Engineer: What is the target, and where does the binder sit?

Analyst: It is a bacterial phosphohistidine phosphatase, and the binder, a nanobody, sits on a patch of helices, strands and loops. All structures and outcomes here come from comparing computed models, not from measurements.

Engineer: The target sequence is: MKRISLLRHAKSSWDHPGLADFDRPLNQRGRRDAPEMGRRFKARGQIPDLIITSPALRAITTARMAARQMGFPEGNIIEEHALYHANASRILAIVQSLESYAEHVMLIGHNPGFNDLANRLSEARIDNLPTAAVFCVDFDVEDWSDIGTGQGRFVYFDCPKRPFQN

The starting nanobody is: EVQLLESGGGEVQPGGSLRLSCAASGFAVSKSLVSWYRQAPGKQREWVSHISVDGDTDYAESVKGRFTISRDNAKNTLYLQMSSLRAEDTAVYYCARIQYSKGGRSVVWGQGTLVTVKP

Backbone model:
């Protein structure tokens, strides 16, 4: 059984007009929400084997803050530039390249690609994957290369604005 | 042993066409992330295109509408059909196989094939 968690980066700041998009930091809300989602992942027992993130500042910062709360070693976070504004096809191709021993991957990146992929993996549909939201899908396969569109089973969706009960 | 061998590079006039091949061994092209990258002189290596297991294709914005990726699973080979070539397409073109594990990201590169678009 393989599990994918798609996490959209937390809320970023638009208060720095001289910065490139790649370098935009999280805002105050994002710096609150990222660790909160990490605490929720730990409480649910949703600690991934692999974390792969866009290296954009807002995404890697989200990954680091969530990882701290989950007890996932920050040095084991994989930065992958191909996730920077990746479309669904590119994200899926990365997933299909994971080693078979990994059972749960968390990917951190950007819309619209993350929302689009979420809508391709199972029967579940979302209009918008909000900042710091997670969309989780399971696949009954032995190898990541056997993951295909529409074959997943939706597990859960969560976001900072939803009430959390463990 | 995982190996990738690019071929089909050469010199071409602006507006011309070339077809690149990437012969793979030690793994199945149809079940792995195999992508085209390129590196122009003095520049960083950049992603060009990939094809997913489901056959979905994607392209860097700079090559959309001009390049077409495909594969032949029986020959275990990836292709890049390039048309409407421009001077800025001059680069060494690479196949790459990328995998992810607890030990991190690993990449196997081919040796590359040079494409030169001359005046």
């Amino acid at each position: 059984m393989k599990r994918i968690s798609l996490l959209r980066h937390a809320k970023s700041s638009w208060d720095h007009p001289g910065l490139a998009d790649f370098d935009r930091p999280l805002n105050q809300r994002g710096r609150r929400d990222a660790p909160e989602m990490g605490r929720r992942f730990k409480a649910r027992g949703q600690i991934p084997d692999l974390i792969i993130t866009s290296p954009a500042l807002r995404a890697i910062t989200t990954a680091r803050m969530a990882a701290r709360q989950m007890g996932f070693p920050e040095g084991n976070i994989i930065e992958e530039h191909a996730l920077y504004h990746a479309n669904a096809s590119r994200i899926l191709a990365i997933v299909q390249s994971l080693e078979s021993y990994a059972e749960h991957v968390m990917l951190i990146g950007h819309n619209p690609g993350f929302n689009d992929l979420a809508n391709r993996l199972s029967e579940a549909r979302i209009d918008n994957l909000p900042t710091a939201a997670v969309f989780c899908v399971d696949f009954d396969v032995e190898d990541w290369s056997d993951i295909g569109t529409g074959q997943g089973r939706f597990v859960y969706f969560d976001c900072p604005k939803r009430p959390f009960q463990n | 042993e995982v190996q990738l061998l690019e071929s089909g590079g050469g010199e071409v006039q602006p507006g011309g066409s070339l077809r690149l091949s990437c012969a793979a061994s030690g793994f199945a092209v149809s079940k792995s992330l195999v992508s085209w990258y390129r590196q122009a002189p003095g520049k960083q290596r950049e992603w060009v295109s990939h094809i997913s297991v489901d056959g979905d294709t994607d392209y860097a914005e700079s090559v959309k509408g001009r390049f077409t990726i495909s594969r032949d699973n029986a020959k275990n080979t990836l292709y890049l059909q390039m048309s409407s070539l421009r001077a800025e397409d001059t680069a060494v073109y690479y196949c790459a196989r990328i995998q992810y594990s607890k030990g991190g990201r690993s990449v196997v590169w081919g040796q590359g094939t040079l494409v030169t678009v001359k005046p």

Numbering runs sequentially along each chain, with no antibody scheme. Each round edits the parent, the best design so far. Is I98L likely to hurt the interaction?

Analyst: Yes, it is predicted to hurt. In CDR3, Ile98 makes a backbone hydrogen bond to target Ser97. The leucine variant cannot be placed reliably, so contacts cannot explain the loss.

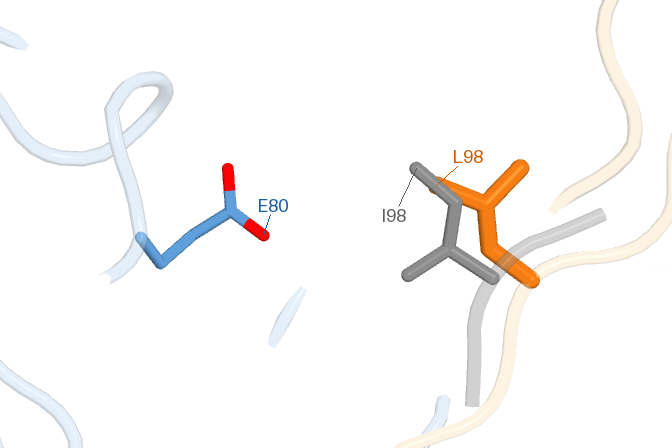
Close-up of I98L with target Glu80, showing the old side chain in gray, the new in orange and the target in blue. Dashes in these pictures mark polar contacts in a single prediction; the text counts only contacts that most of the models share.

Engineer: Does Y100I bind more tightly than the parent?

Analyst: No, predicted binding is far weaker. CDR3's Tyr100 lies against target Ile52, Ile78, Glu80, Ile94, Ser97 and Leu98, hydrogen-bonds to Glu80, and pairs backbones with Ser97 and Glu99. The variant's placement is uncertain, but isoleucine probably cannot replace the ring and hydroxyl.

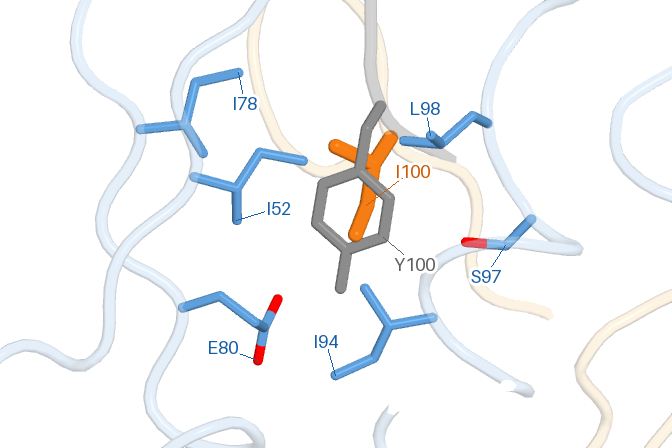
Y100I with target Ile52, Ile78, Glu80, Ile94, Ser97 and Leu98.

Engineer: What does D58E do to binding strength?

Analyst: Predicted strength increases, and the edit is kept. Like aspartate, Glu58 in CDR2 hydrogen-bonds to target Asn87 and forms a salt bridge with Arg90, but it also rests against that arginine. The extra reach may help, though neighboring contacts shift too.

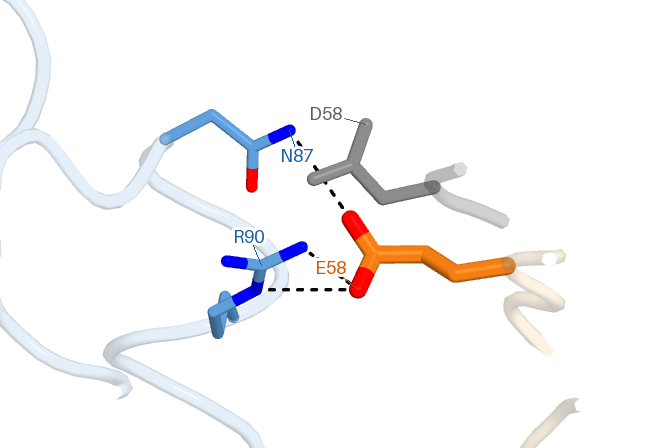
D58E with target Asn87 and Arg90.

Engineer: Sort D54S: stronger binder, weaker binder or no change.

Analyst: Stronger in the prediction, so it joins the parent. Both residues at this CDR2 position hydrogen-bond to target Gln96, which leaves the gain unexplained. A smaller, neutral side chain may fit more easily.

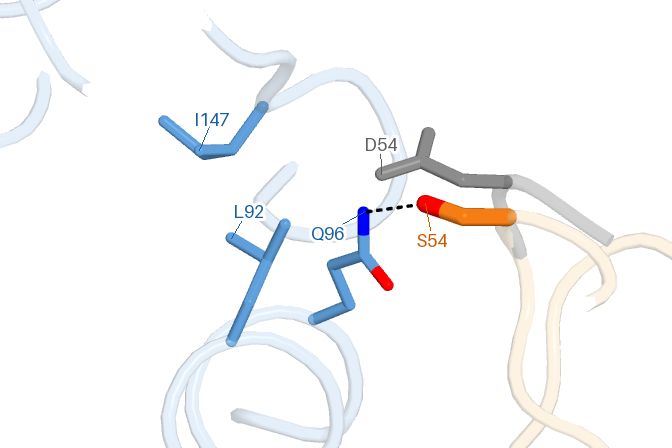
D54S with target Leu92, Gln96 and Ile147.

Engineer: Would K31L harm the interaction?

Analyst: Yes, the predicted loss is large. Lys31 in CDR1 grazes target Asp143 and Ser145, while leucine grazes Gln96 and Ser145. Hydrogen bonds from binder Ser54 to target Gln96 and binder Tyr100 to target Ser97 disappear. Losing positive charge near an aspartate may contribute.

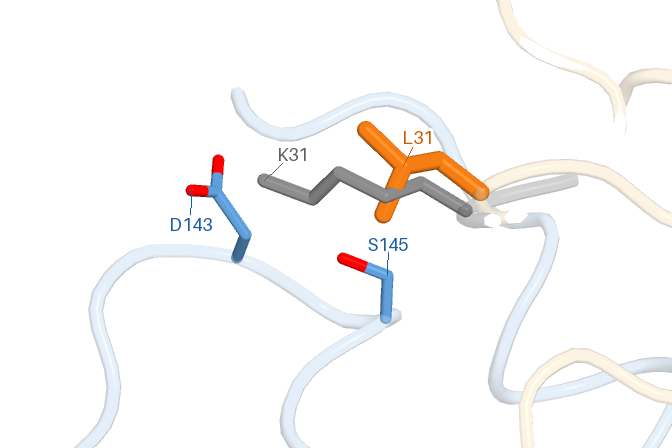
K31L with target Asp143 and Ser145.

Engineer: Is S101G a tighter binder than the parent?

Analyst: Yes, it is modelled as far tighter and carries forward. Ser101 in CDR3 leans on target Glu99, whereas glycine only brushes Leu50, Ile78, Glu99 and Tyr101. Such light contacts hardly explain the gain. Perhaps glycine lets the loop settle better.

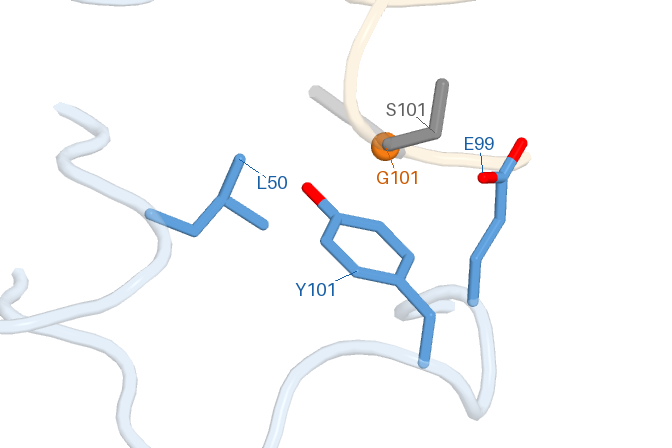
S101G with target Leu50, Glu99 and Tyr101.

Engineer: Identify the impact of H50D.

Analyst: Computed binding strength rises, giving a new parent. By now His50 in CDR2 has no consistent partner, while aspartate forms a salt bridge with target Arg90. Binder Glu58 loses its own bridge to that arginine, suggesting position 50 places the charge better.

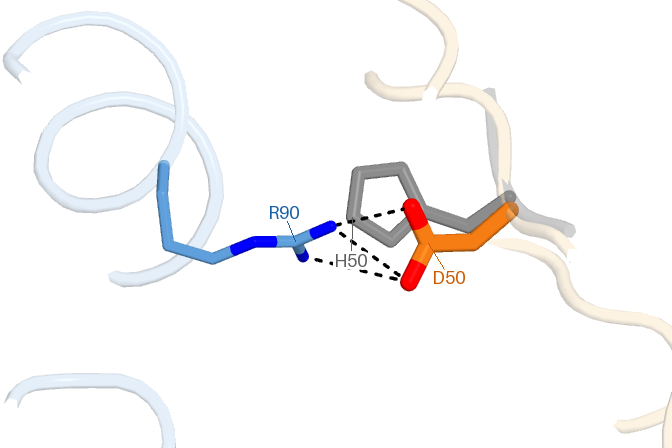
H50D with target Arg90.

Engineer: Where does I98N fall: stronger, weaker or unchanged?

Analyst: About unchanged in the prediction, so Ile98 stays. Both residues just skim target Ser97. Binder Leu33 gains contact with target Ala93, while binder Tyr100 and Arg105 lose their polar bonds to target Glu80, with little net effect.

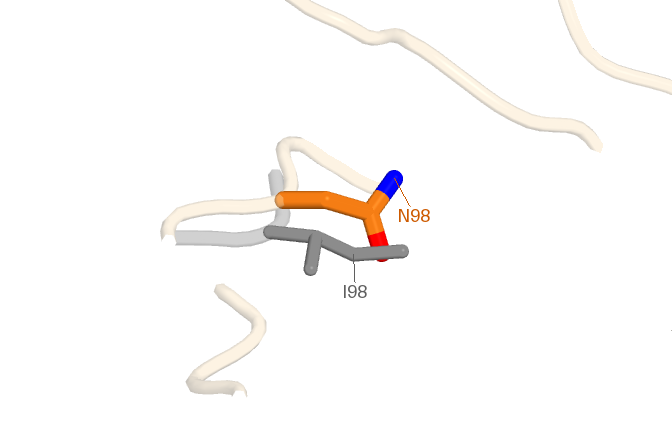
I98N, with no target residue near enough to draw.

Engineer: Is S54W likely to hurt?

Analyst: Yes, it is expected to hurt badly. Serine's hydrogen bond to target Gln96 gives way to tryptophan contacts with Leu92 and Thr149, and binder Ser52 leaves target Ala93. The bulky ring may displace CDR2.

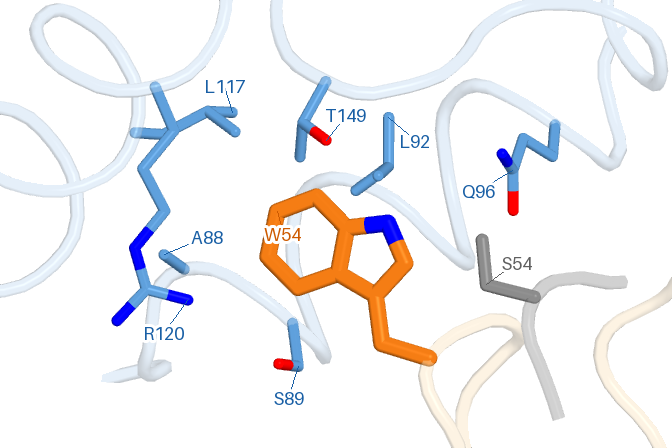
S54W with target residues including Leu92, Gln96 and Thr149.

Engineer: Does S54K hold the target more tightly than the parent?

Analyst: No, modelled binding is much weaker. Lysine reaches target Asp146 but gives up the Gln96 bond, and binder Tyr100 loses its backbone bond to target Ser97. Again, the side chain seems too large.

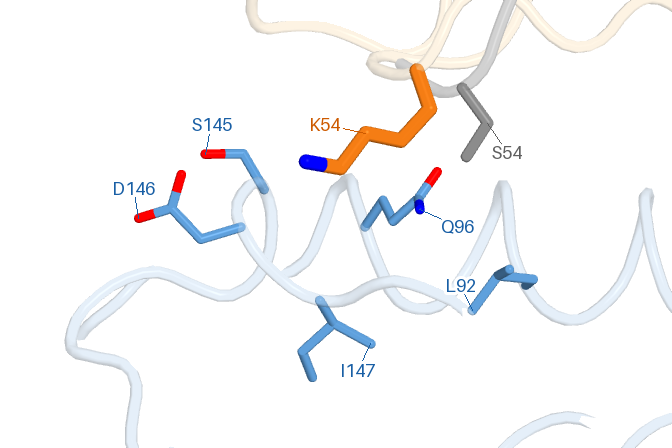
S54K with target residues including Gln96 and Asp146.

Engineer: How does L33D affect binding strength?

Analyst: Predicted strength falls sharply. Leu33 in CDR1 lightly meets target Arg90, Ala93 and Ser97. Aspartate forms a salt bridge with Arg90 and sits against Ala93, which loses contact with binder Ser52. Shielding a charge from water here may cost more than the bridge repays.

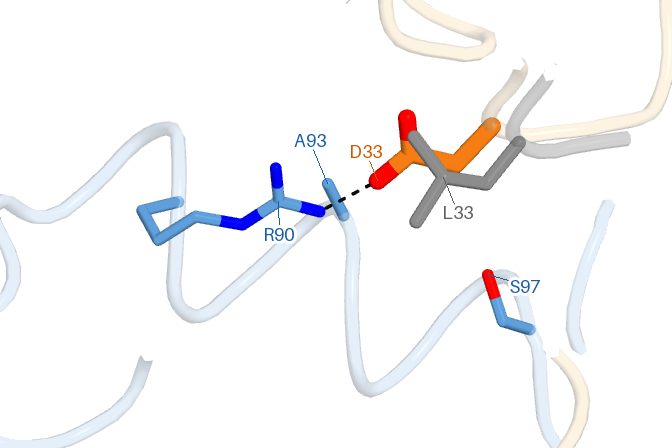
L33D with target Arg90, Ala93 and Ser97.

Engineer: Classify K31R as stronger, weaker or no change.

Analyst: No real change is predicted, so lysine remains. Arginine keeps lysine's contact with target Ser145, adding a hydrogen bond there and salt bridges to Asp143 and Asp146. Competition from water may make these additions worth little.

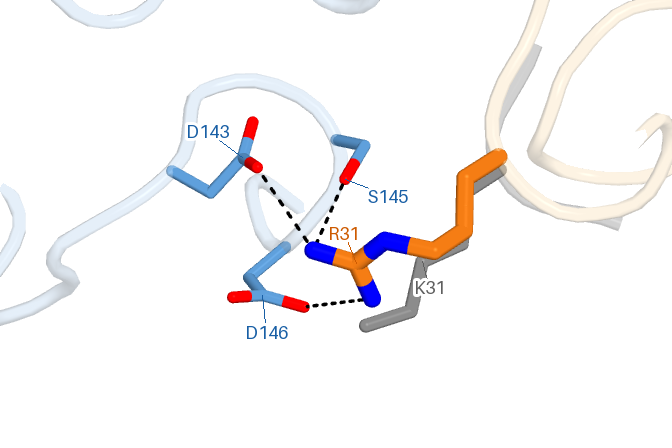
K31R with target Asp143, Ser145 and Asp146.

Engineer: Does I98Y damage the interaction?

Analyst: Yes, computed binding weakens. Tyrosine, like isoleucine, scarcely reaches target Ser97, and binder Tyr100 gains contact with target Ile78. Neither observation accounts for the decline.

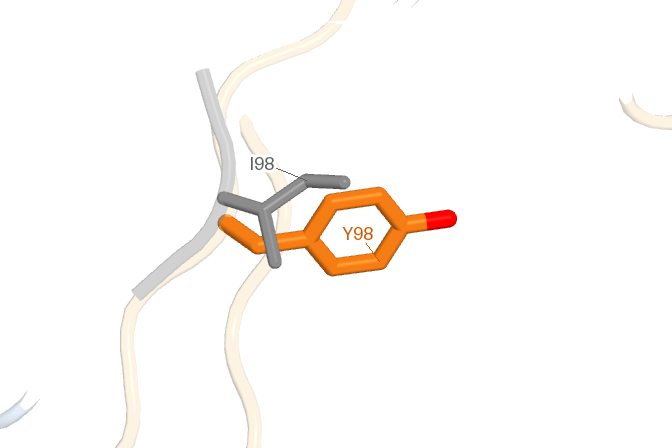
I98Y, with no target residue within drawing range.

Engineer: Does L33F bind more tightly than the parent?

Analyst: No, it is predicted to bind far more weakly. Phenylalanine presses against target Ala93 and Ser97, which leucine only grazes. The closer contact may amount to crowding against the helix.

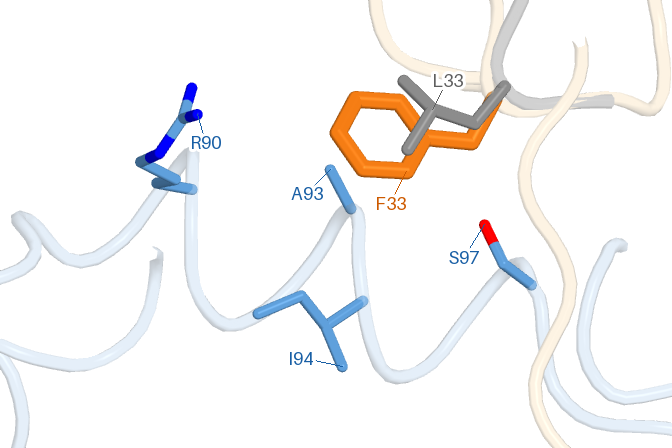
L33F with target Arg90, Ala93, Ile94 and Ser97.

Engineer: What is the impact of R105H?

Analyst: Modelled strength is essentially unaffected, and the parent stands. In CDR3, arginine's salt bridge to target Glu80 becomes a histidine hydrogen bond. Binder Tyr100 loses its hydrogen bond to Glu80 and contacts with target Ile52 and Leu98, apparently at little cost.

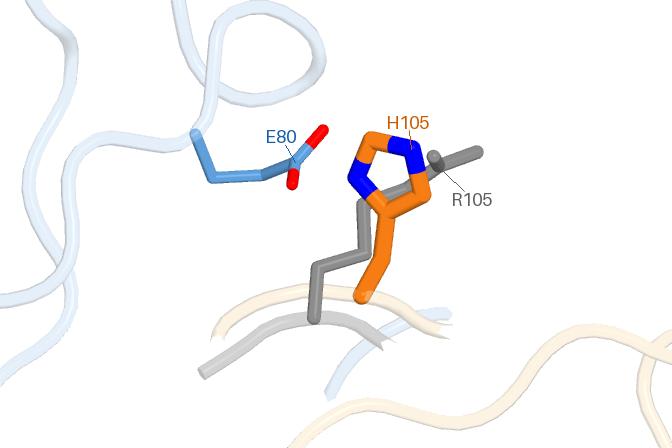
R105H with target Glu80.

Engineer: Is G104Y stronger, weaker or the same?

Analyst: Weaker, by prediction. Gly104 in CDR3 brushes target Ile78, while tyrosine lies against target Glu99 and hydrogen-bonds to it. Added contacts do not explain a loss, but the loop may need glycine's flexibility.

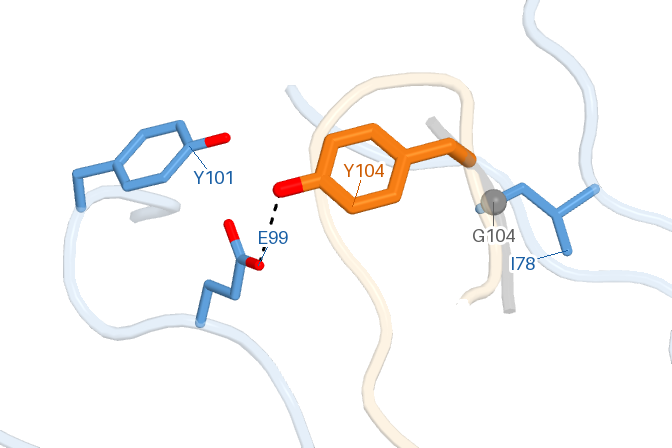
G104Y with target Ile78, Glu99 and Tyr101.

Engineer: Would S54E hurt the interaction?

Analyst: Yes, predicted binding drops steeply, although glutamate keeps the hydrogen bond to target Gln96 and binder Glu58 regains its bridge to target Arg90. With aspartate, tryptophan and lysine also trailing serine, size seems the likeliest common cause.

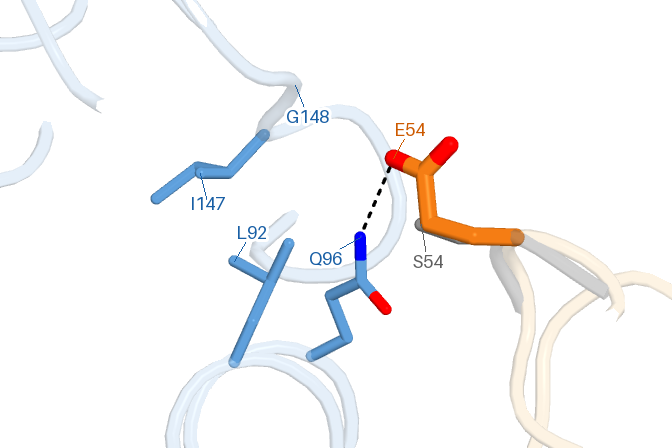
S54E with target Leu92, Gln96, Ile147 and Gly148.

Engineer: Which design is best overall?

Analyst: H50D+D54S+D58E+S101G, predicted to bind far better than the start, with a confidently modelled interface. Its sequence is: EVQLLESGGGEVQPGGSLRLSCAASGFAVSKSLVSWYRQAPGKQREWVSDISVSGDTEYAESVKGRFTISRDNAKNTLYLQMSSLRAEDTAVYYCARIQYGKGGRSVVWGQGTLVTVKP

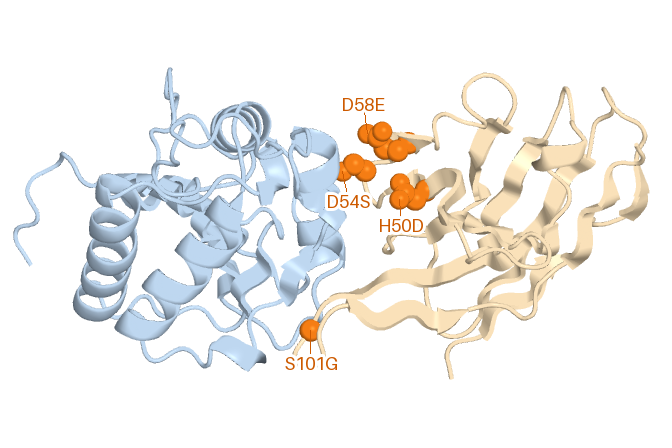
The final complex, with the target pale blue, the binder pale orange and side chains that differ from the start as orange spheres.

Engineer: What does this target want from a binder?

Analyst: In CDR3, the predictions favor tyrosine at 100, set against target Ile52, Ile94 and Leu98 and pairing backbones with Ser97 and Glu99. Glycine suits binder positions 101 and 104, and either arginine or histidine at 105 can meet target Glu80.

In CDR2, they favor Asp50 and Glu58 around target Arg90, and a small serine at 54 facing target Gln96. In CDR1, they favor a positive residue at 31 and a moderately sized, nonpolar leucine at 33.

They argue against larger residues at binder position 54, aspartate or phenylalanine at 33, leucine at 31, isoleucine at 100, and leucine or tyrosine at 98. Side chains that fit the available space appear to matter more than extra contacts.